Nanobody substitutions against an Sm domain-containing protein

The nanobody covers a largely hydrophobic surface of an Sm domain-containing protein from Tubulinosematidae, made up of a helix near the N-terminus, the neighbouring strands and loops, and the edge of the C-terminal strand. Every structure and binding outcome here is a computational prediction, and nothing has been measured in an assay.

Target sequence: MPATNIFESFINKEISVKTQDTMYYGKLISIDGYLNCILENSTIVFNNNELKEDVLFIKGASIDHISIK

Starting nanobody: QVQLQESGGGLVQPGGSLRLSCAASGRSFSDYGMSWFRQAPGKEREFVAVAISEGGPKFYADSVQGRFTVSRDDAKNTVYLQMNSLKPEDTAVYYCAIARLGGGRLTVEYWGQGTQVTVSA

Co-folded model of the target and the binder:
């Protein structure tokens, strides 16, 4: 059984990230030991608005939960 | 000697709920991620959920997001999985897994023996 790295299940996958007031959607490119995330081709949803970004950094301390889409 | 004891599995009808528990012993795991995996017959074991720390970030597989909630009680060295709105596709052996965060990885170091969850009419 190869060693199981839980973050491998998320890398290069479409994910959703929930923070206090914002949902982020995009492809997870990297996650570090502080849970800081870099997403590619992202959609940001907040206050009934939707924004697109090519590359997005999300500070790990602000994350409530992450899900694989 | 580390031991993981899962409980709470069983037979439930679709739409029902179950709460799984995994009590760890032998050492404290407050500095570890506490997680759940599952394996359905004929399929590979798949990630379900992890609580990185008590009160900290939680990660979910898409198939369970919104229906399952992972939580932990570090004073009891225990991780829980509240499973709501269960579907036949959730039928599997559920495994507790304890993982170390380091070097940008969350690596499983200990596995439980598993508890069967069966969702059937």
């Amino acid at each position: 059984m190869p060693a199981t790295n839980i973050f491998e299940s998320f890398i290069n996958k479409e994910i959703s990230v929930k923070t206090q007031d914002t949902m982020y959607y995009g492809k997870l490119i990297s996650i570090d030991g502080y849970l800081n995330c870099i997403l590619e081709n992202s959609t940001i949803v907040f206050n009934n608005n939707e924004l697109k970004e090519d590359v997005l950094f999300i500070k790990g301390a602000s994350i409530d939960h992450i899900s694989i889409k | 000697q580390v031991q993981l004891q899962e409980s709470g599995g069983g037979l439930v009808q679709p739409g029902g709920s179950l709460r799984l528990s995994c009590a760890a012993s032998g050492r404290s795991f407050s500095d570890y991620g506490m997680s759940w995996f599952r394996q359905a017959p004929g399929k590979e074991r798949e990630f379900v959920a992890v609580a990185i720390s008590e009160g900290g970030p939680k990660f979910y597989a898409d198939s369970v997001q919104g229906r399952f909630t992972v939580s932990r009680d570090d004073a009891k060295n225990t991780v829980y999985l509240q499973m709501n709105s269960l579907k036949p596709e959730d039928t599997a052996v559920y495994y507790c897994a304890i993982a170390r965060l380091g070097g940008g990885r969350l690596t499983v170091e200990y596995w439980g023996q598993g508890t069967q969850v069966t969702v059937s009419a």

Numbering runs sequentially along each chain and follows no antibody scheme. At the start, binder Lys58, Tyr60 and Asp62 pair their backbones with target Asp64, Ile66 and Ile68, while binder Leu106 and Val108 in CDR3 form backbone hydrogen bonds along target Thr4 to Ile6. Each candidate is made from, and compared with, the best design so far, called the incumbent.

Candidate 1 is R105K/L106N, in CDR3. Binder Arg105 rests against target Asn5, and binder Leu106 covers target Ile6 and Phe7 while its backbone bonds to Asn5 and Ile6. Predicted effect on affinity: detrimental. The variant has no reliable placement on the target. A polar amide probably suits the hydrophobic helix less than leucine does, though the two substitutions cannot be separated.

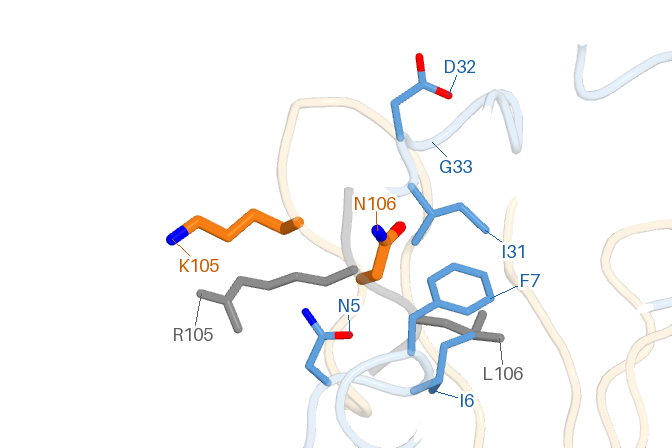
L106N and R105K near target Asn5, Ile6 and Phe7, with old side chains gray, new ones orange and target residues blue. Here and below, any dashes link polar atoms that lie close in one sampled model; the text follows the consensus of the predictions, so the two can differ.

Candidate 2 is P57F/V108Q. Binder Pro57 in CDR2 touches target Leu35, and binder Val108 lies against target Thr4 and Ile6. The change is predicted to hurt binding, so the starting design stays. The modelled complex is uncertain. Added bulk in CDR2 or added polarity beside target Ile6 could be responsible.

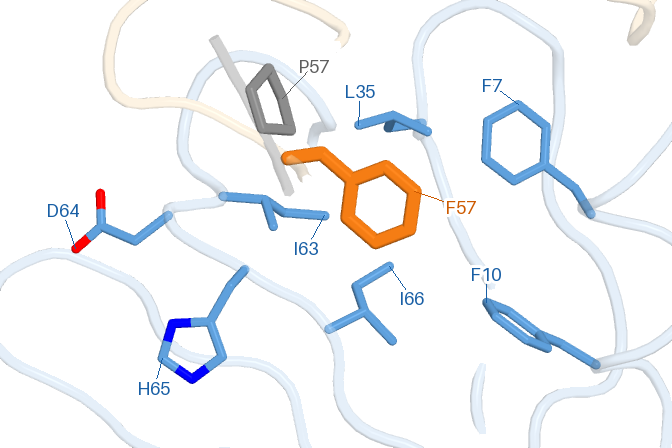
P57F with target Leu35, Ile63 and Asp64.

Candidate 3 is F59V/T107H. Binder Phe59 in CDR2 contacts target Phe7, Phe10, Ile31 and Ile66, while binder Thr107 in CDR3 only grazes target Ala3, Thr4 and Asn5. Should this pair be made, recognition of the target is expected to improve greatly, and it becomes the incumbent.

Binder Val59 sits against target Leu35, Ile66 and Ile68, and binder His107 meets target Thr4. Binder Phe37 and Val108 no longer lean on that threonine, and binder Arg45 reaches target Pro2. A smaller, β-branched side chain may let CDR2 settle better against the target strand, but the gain belongs to the pair.

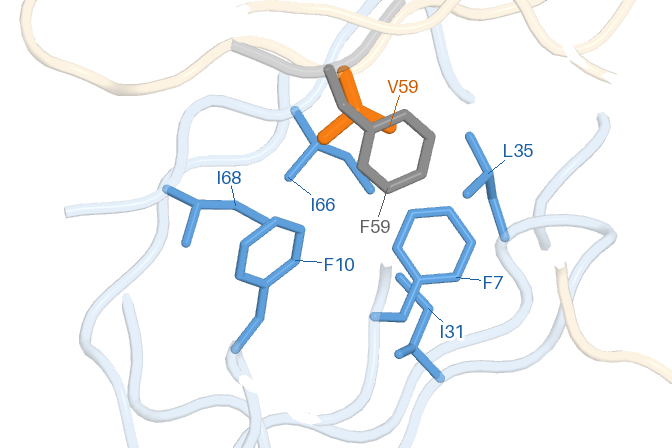
F59V among target Phe7, Phe10, Ile31, Leu35, Ile66 and Ile68.

Candidate 4 is P57F/G104N. In the new incumbent, binder Pro57 touches target Leu35 and Ile63, and binder Gly104 in CDR3 shares a backbone hydrogen bond with target Gly33. What the pair does, basically, is sharply reduce predicted binding. No dependable binding mode emerges. Proline and glycine both have unusual backbone preferences, so either replacement might reshape its loop.

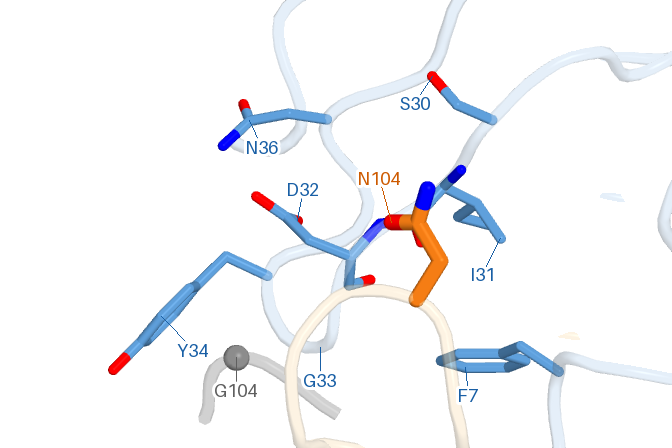
G104N laid onto the earlier design's pose, near target Asp32, Gly33 and Tyr34.

Candidate 5 is S35G/V50I. Binder Ser35 in CDR1 brushes target Ile6, and binder Val50 in CDR2 just reaches target Phe7. Computed effect on affinity: detrimental. Binder Gly35 has no consistent contact, and binder Ile50 only skims target Ile6. Binder His107 picks up target Ala3, while binder Arg45 loses target Pro2. The larger isoleucine apparently adds no useful packing, and glycine may loosen the nanobody's strand.

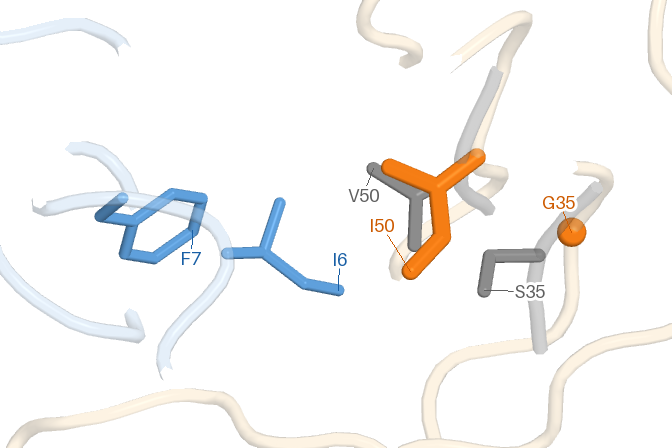
V50I and S35G beside target Ile6 and Phe7.

Candidate 6 is V59F/R105S. Binder Val59 nestles among target Leu35, Ile66 and Ile68, and binder Arg105 touches target Asn5. The change hurts predicted binding badly, and the nanobody cannot be placed with confidence. This fits a preference for valine over phenylalanine at binder position 59, without isolating it.

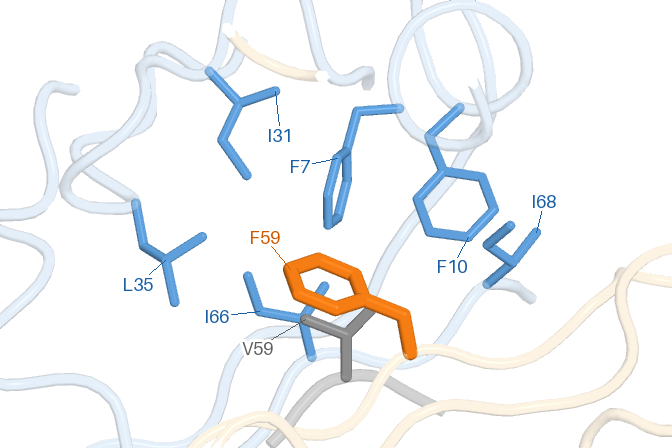
V59F with target Phe7, Phe10, Leu35, Ile66 and Ile68.

Candidate 7 is K58S alone. Binder Lys58 in CDR2 pairs its backbone with target Asp64 and Ile66. Should K58S be made, recognition is predicted to deteriorate severely. Serine keeps the same backbone bonds, and elsewhere binder Arg45 loses target Pro2. These contacts do not explain so large a drop. One possibility is that lysine's positive charge complements target Asp64.

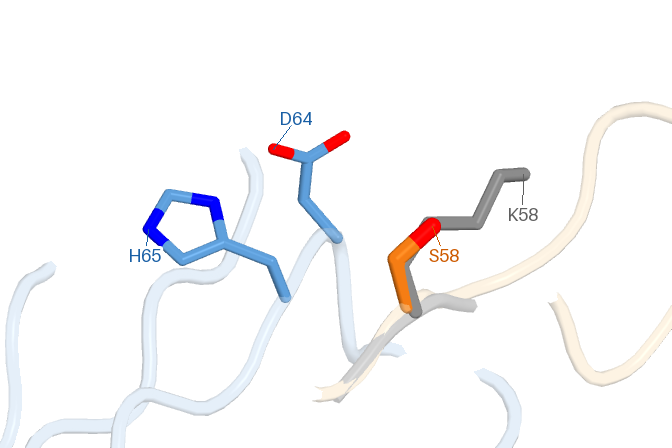
K58S beside target Asp64 and His65.

Candidate 8 is V59T/R105S, again replacing the binder valine that faces target Leu35, Ile66 and Ile68 and the arginine beside target Asn5. In the model, what this does is reduce binding steeply. No trustworthy arrangement is found. Threonine has nearly the shape of valine, so burying its hydroxyl among hydrophobic residues is a plausible cost, although the serine may contribute.

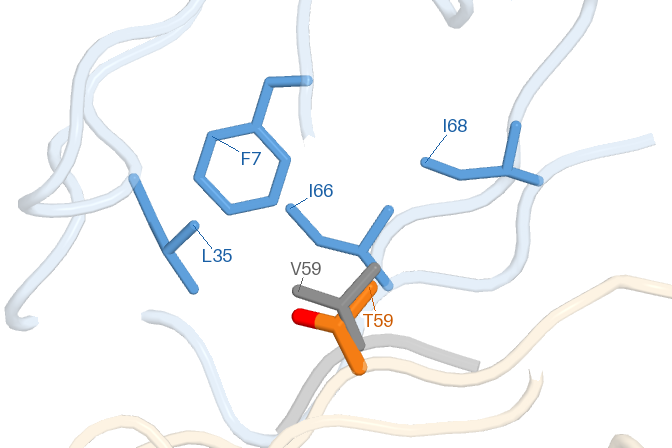
V59T laid onto the earlier design's pose, with target Leu35, Ile66 and Ile68.

Candidate 9 is S35R/L101F. Binder Ser35 lightly touches target Ile6, and binder Leu101 in CDR3 lies against target Gly33 and Tyr34. Expected effect on affinity: strongly detrimental. The geometry is too uncertain to assign contacts. Both substitutions add bulk, and arginine would bring a charge close to a hydrophobic side chain, so crowding or charge burial may be involved.

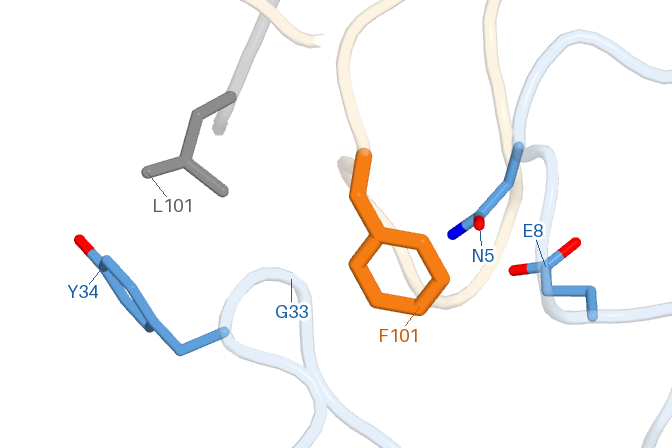
L101F laid onto the earlier design's pose, near target Asn5, Glu8, Gly33 and Tyr34.

Candidate 10 is I52M/P57R, both in CDR2. Binder Ile52 and Pro57 share target Leu35, and the proline also meets target Ile63. The change is computed to hurt binding greatly, and it leaves the complex poorly defined. Long, flexible side chains, one of them charged, probably fit this nonpolar patch less well than compact ones.

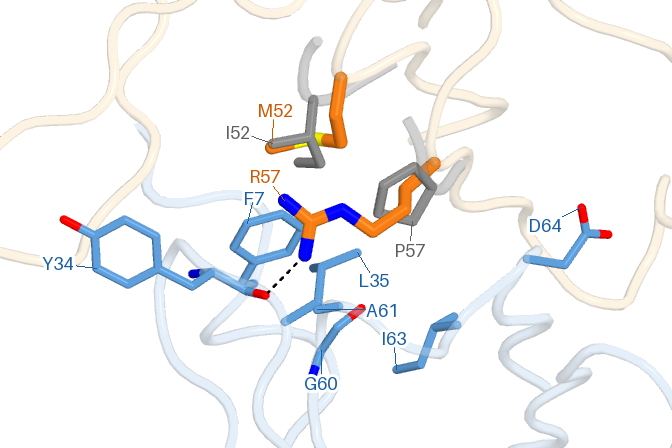
P57R and I52M around target Tyr34, Leu35 and Ile63.

Candidate 11 is I52Y, changing only the binder isoleucine beside target Leu35. Should it be made, modelled recognition deteriorates sharply. Tyrosine still contacts target Leu35, but binder Phe47 loses target Ile6 and binder Arg45 loses target Pro2. The larger ring may keep its local contact at the price of shifting the framework away from the target.

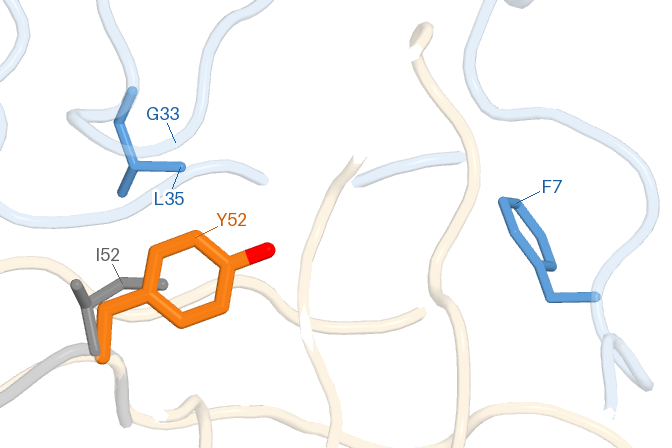
I52Y with target Phe7, Gly33 and Leu35.

Candidate 12 is G33A/V59F. The binder's own Gly33, in CDR1, has no persistent target contact, whereas binder Val59 meets target Leu35, Ile66 and Ile68. What the pair does is cut predicted binding heavily. No convincing docked structure results. Phenylalanine at binder position 59 is again a suspect, though alanine could disturb CDR1 indirectly.

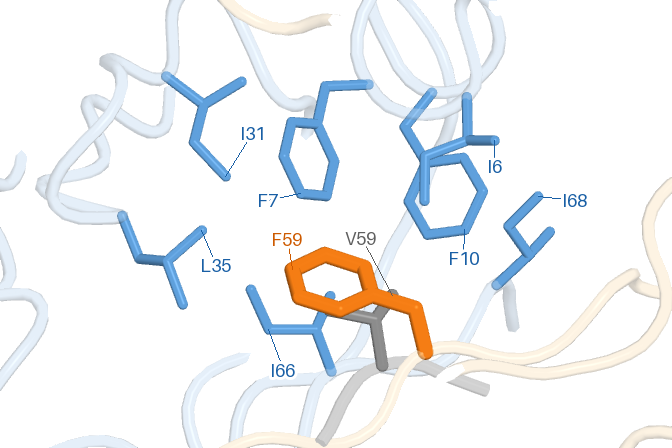
V59F near target Ile6, Phe7, Leu35, Ile66 and Ile68.

Candidate 13 is I52P/V59F, replacing two binder residues that both touch target Leu35. Predicted effect on affinity: severely detrimental. The nanobody's position is unresolved. Besides the bulk of phenylalanine, proline removes a backbone hydrogen-bond donor and may distort CDR2.

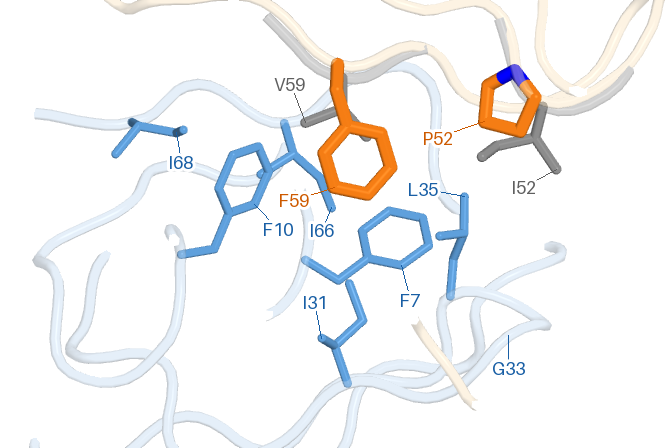
V59F and I52P with target Phe7, Leu35, Ile66 and Ile68.

Candidate 14 is V50A/P57H. Binder Val50 makes marginal contact with target Phe7, and binder Pro57 rests on target Leu35 and Ile63. The change hurts computed binding by a wide margin, with no well-supported complex to inspect. Every candidate so far that replaces this proline fares worse, which suggests its rigid ring matters, but each also carries a second substitution.

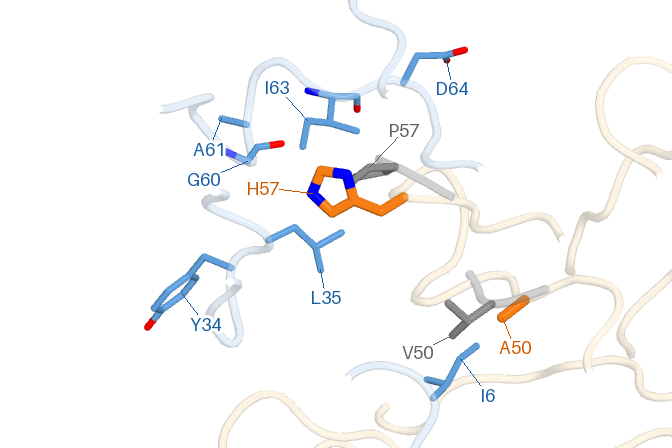
P57H and V50A with target Ile6, Leu35 and Ile63.

Candidate 15 is S35V, at the binder serine that only brushes target Ile6. Should S35V be made, recognition is predicted to improve, and it joins F59V/T107H in the incumbent. Valine turns the glancing touch into full contact with target Ile6. Since this substitution comes alone, the gain is its own. A modest hydrophobic group probably fills space beside the helix, consistent with the poorer results for pairs containing glycine, which fills nothing, or arginine, which is long and charged.

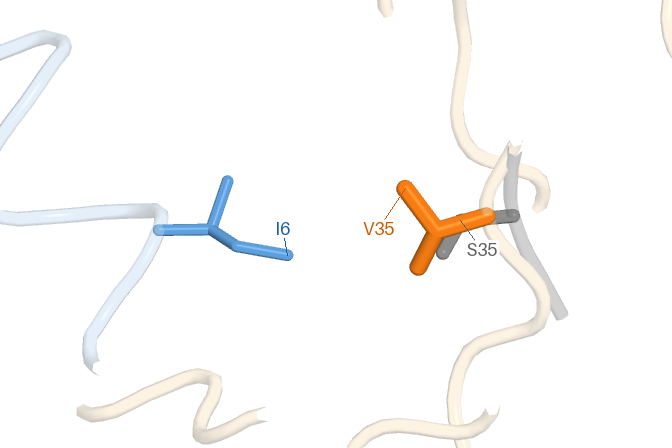
S35V beside target Ile6.

Candidate 16 is G104S/R105S. In the current incumbent, binder Gly104 skims target Phe7, Ile31, Asp32 and Gly33, while binder Arg105 touches target Asn5 and forms a salt bridge with target Glu8. What the pair does, basically, is boost predicted binding, and both serines are carried forward.

Neither serine makes more than light contact: binder Ser104 with target Phe7, Ile31 and Asp32, and binder Ser105 with target Asn5 and Phe7. The salt bridge is gone, but binder Gly103 gains a backbone hydrogen bond with target Gly33, so a better-seated loop may outweigh the loss. R105S is tolerable in this setting, which points tentatively to binder position 59 as the trouble in candidates 6 and 8.

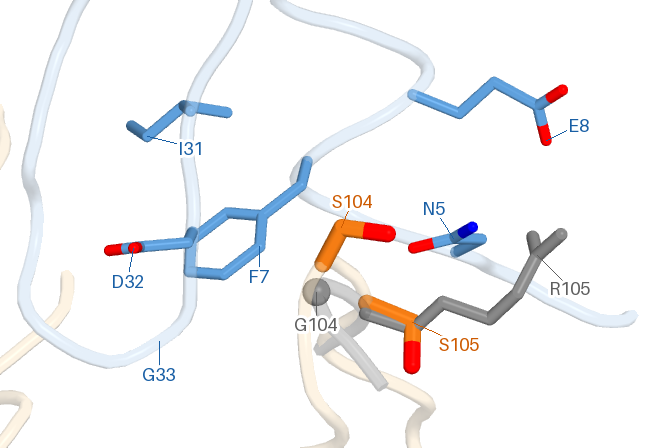
G104S and R105S near target Asn5, Phe7, Glu8 and Gly33.

Candidate 17 is V59Q/L106E. Binder Val59 now contacts target Phe10, Leu35, Ile66 and Ile68, and binder Leu106 still covers target Ile6 and Phe7. Modelled effect on affinity: strongly detrimental. No credible bound arrangement appears. An amide and a carboxylate are both costly to strip of water, and these hydrophobic sites probably offer little in return.

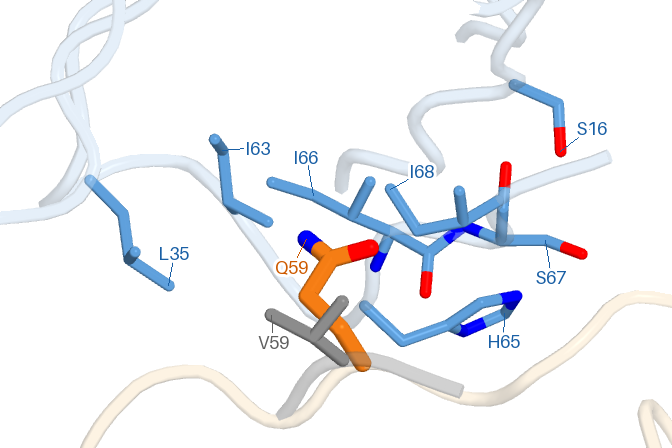
V59Q laid onto the earlier design's pose, with target Leu35, Ile66 and Ile68.

Candidate 18 is H107Q. Binder His107 at this stage lies against target Asn5. The change is predicted to be about neutral for binding, and the incumbent keeps histidine. Glutamine makes the same contact, suggesting that the ring itself is dispensable here.

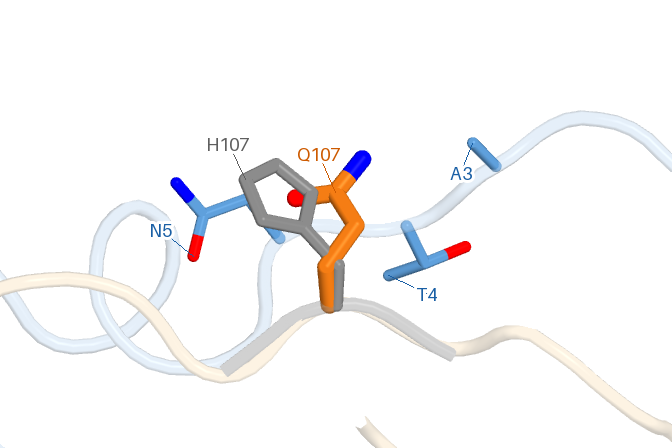
H107Q beside target Ala3, Thr4 and Asn5.

The best design overall is candidate 16, which carries S35V/F59V/G104S/R105S/T107H. It is predicted to bind far better than the start, and its interface is modelled with confidence.

Final nanobody: QVQLQESGGGLVQPGGSLRLSCAASGRSFSDYGMVWFRQAPGKEREFVAVAISEGGPKVYADSVQGRFTVSRDDAKNTVYLQMNSLKPEDTAVYYCAIARLGGSSLHVEYWGQGTQVTVSA

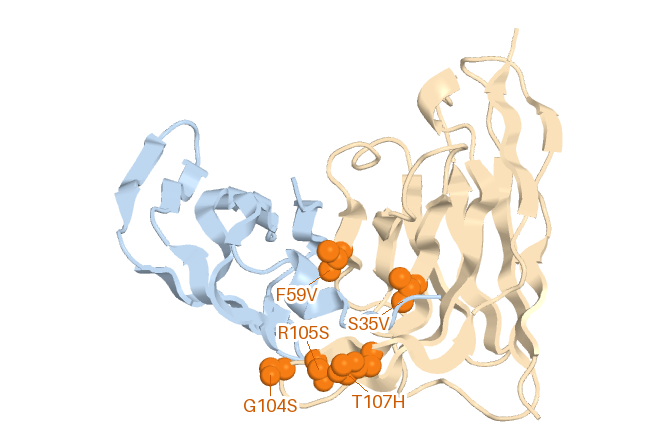
The whole final complex, with the target pale blue, the binder pale orange and the side chains that differ from the start as orange spheres.

Against this target, the predictions favor backbone pairing supported by closely fitted hydrophobic side chains. Binder Lys58, Tyr60 and Asp62 run along target Asp64 to Ile68, binder Leu106 and Val108 hold target Thr4 to Ile6, and binder Gly103 bonds to target Gly33. Lysine is preferred to serine at binder position 58 even though both make the backbone bonds.

Around target Leu35 and the C-terminal strand, the favored binder residues are compact and nonpolar: Ile52, Pro57 and Val59. Target Ile6 is enclosed by binder Val35, Phe37, Phe47, Leu106 and Val108, and the valine at binder position 35 is the one gain traced to a single substitution. In CDR3, serines at 104 and 105 are favored together, and histidine or glutamine serves at 107.

The predictions argue against tyrosine at binder position 52. On the less direct evidence of paired substitutions, they also disfavor aromatic or polar residues at binder position 59, bulky replacements for the proline at 57, glycine or arginine at 35, and polar or charged side chains in place of the CDR3 residues that cover target Ile6 and Phe7.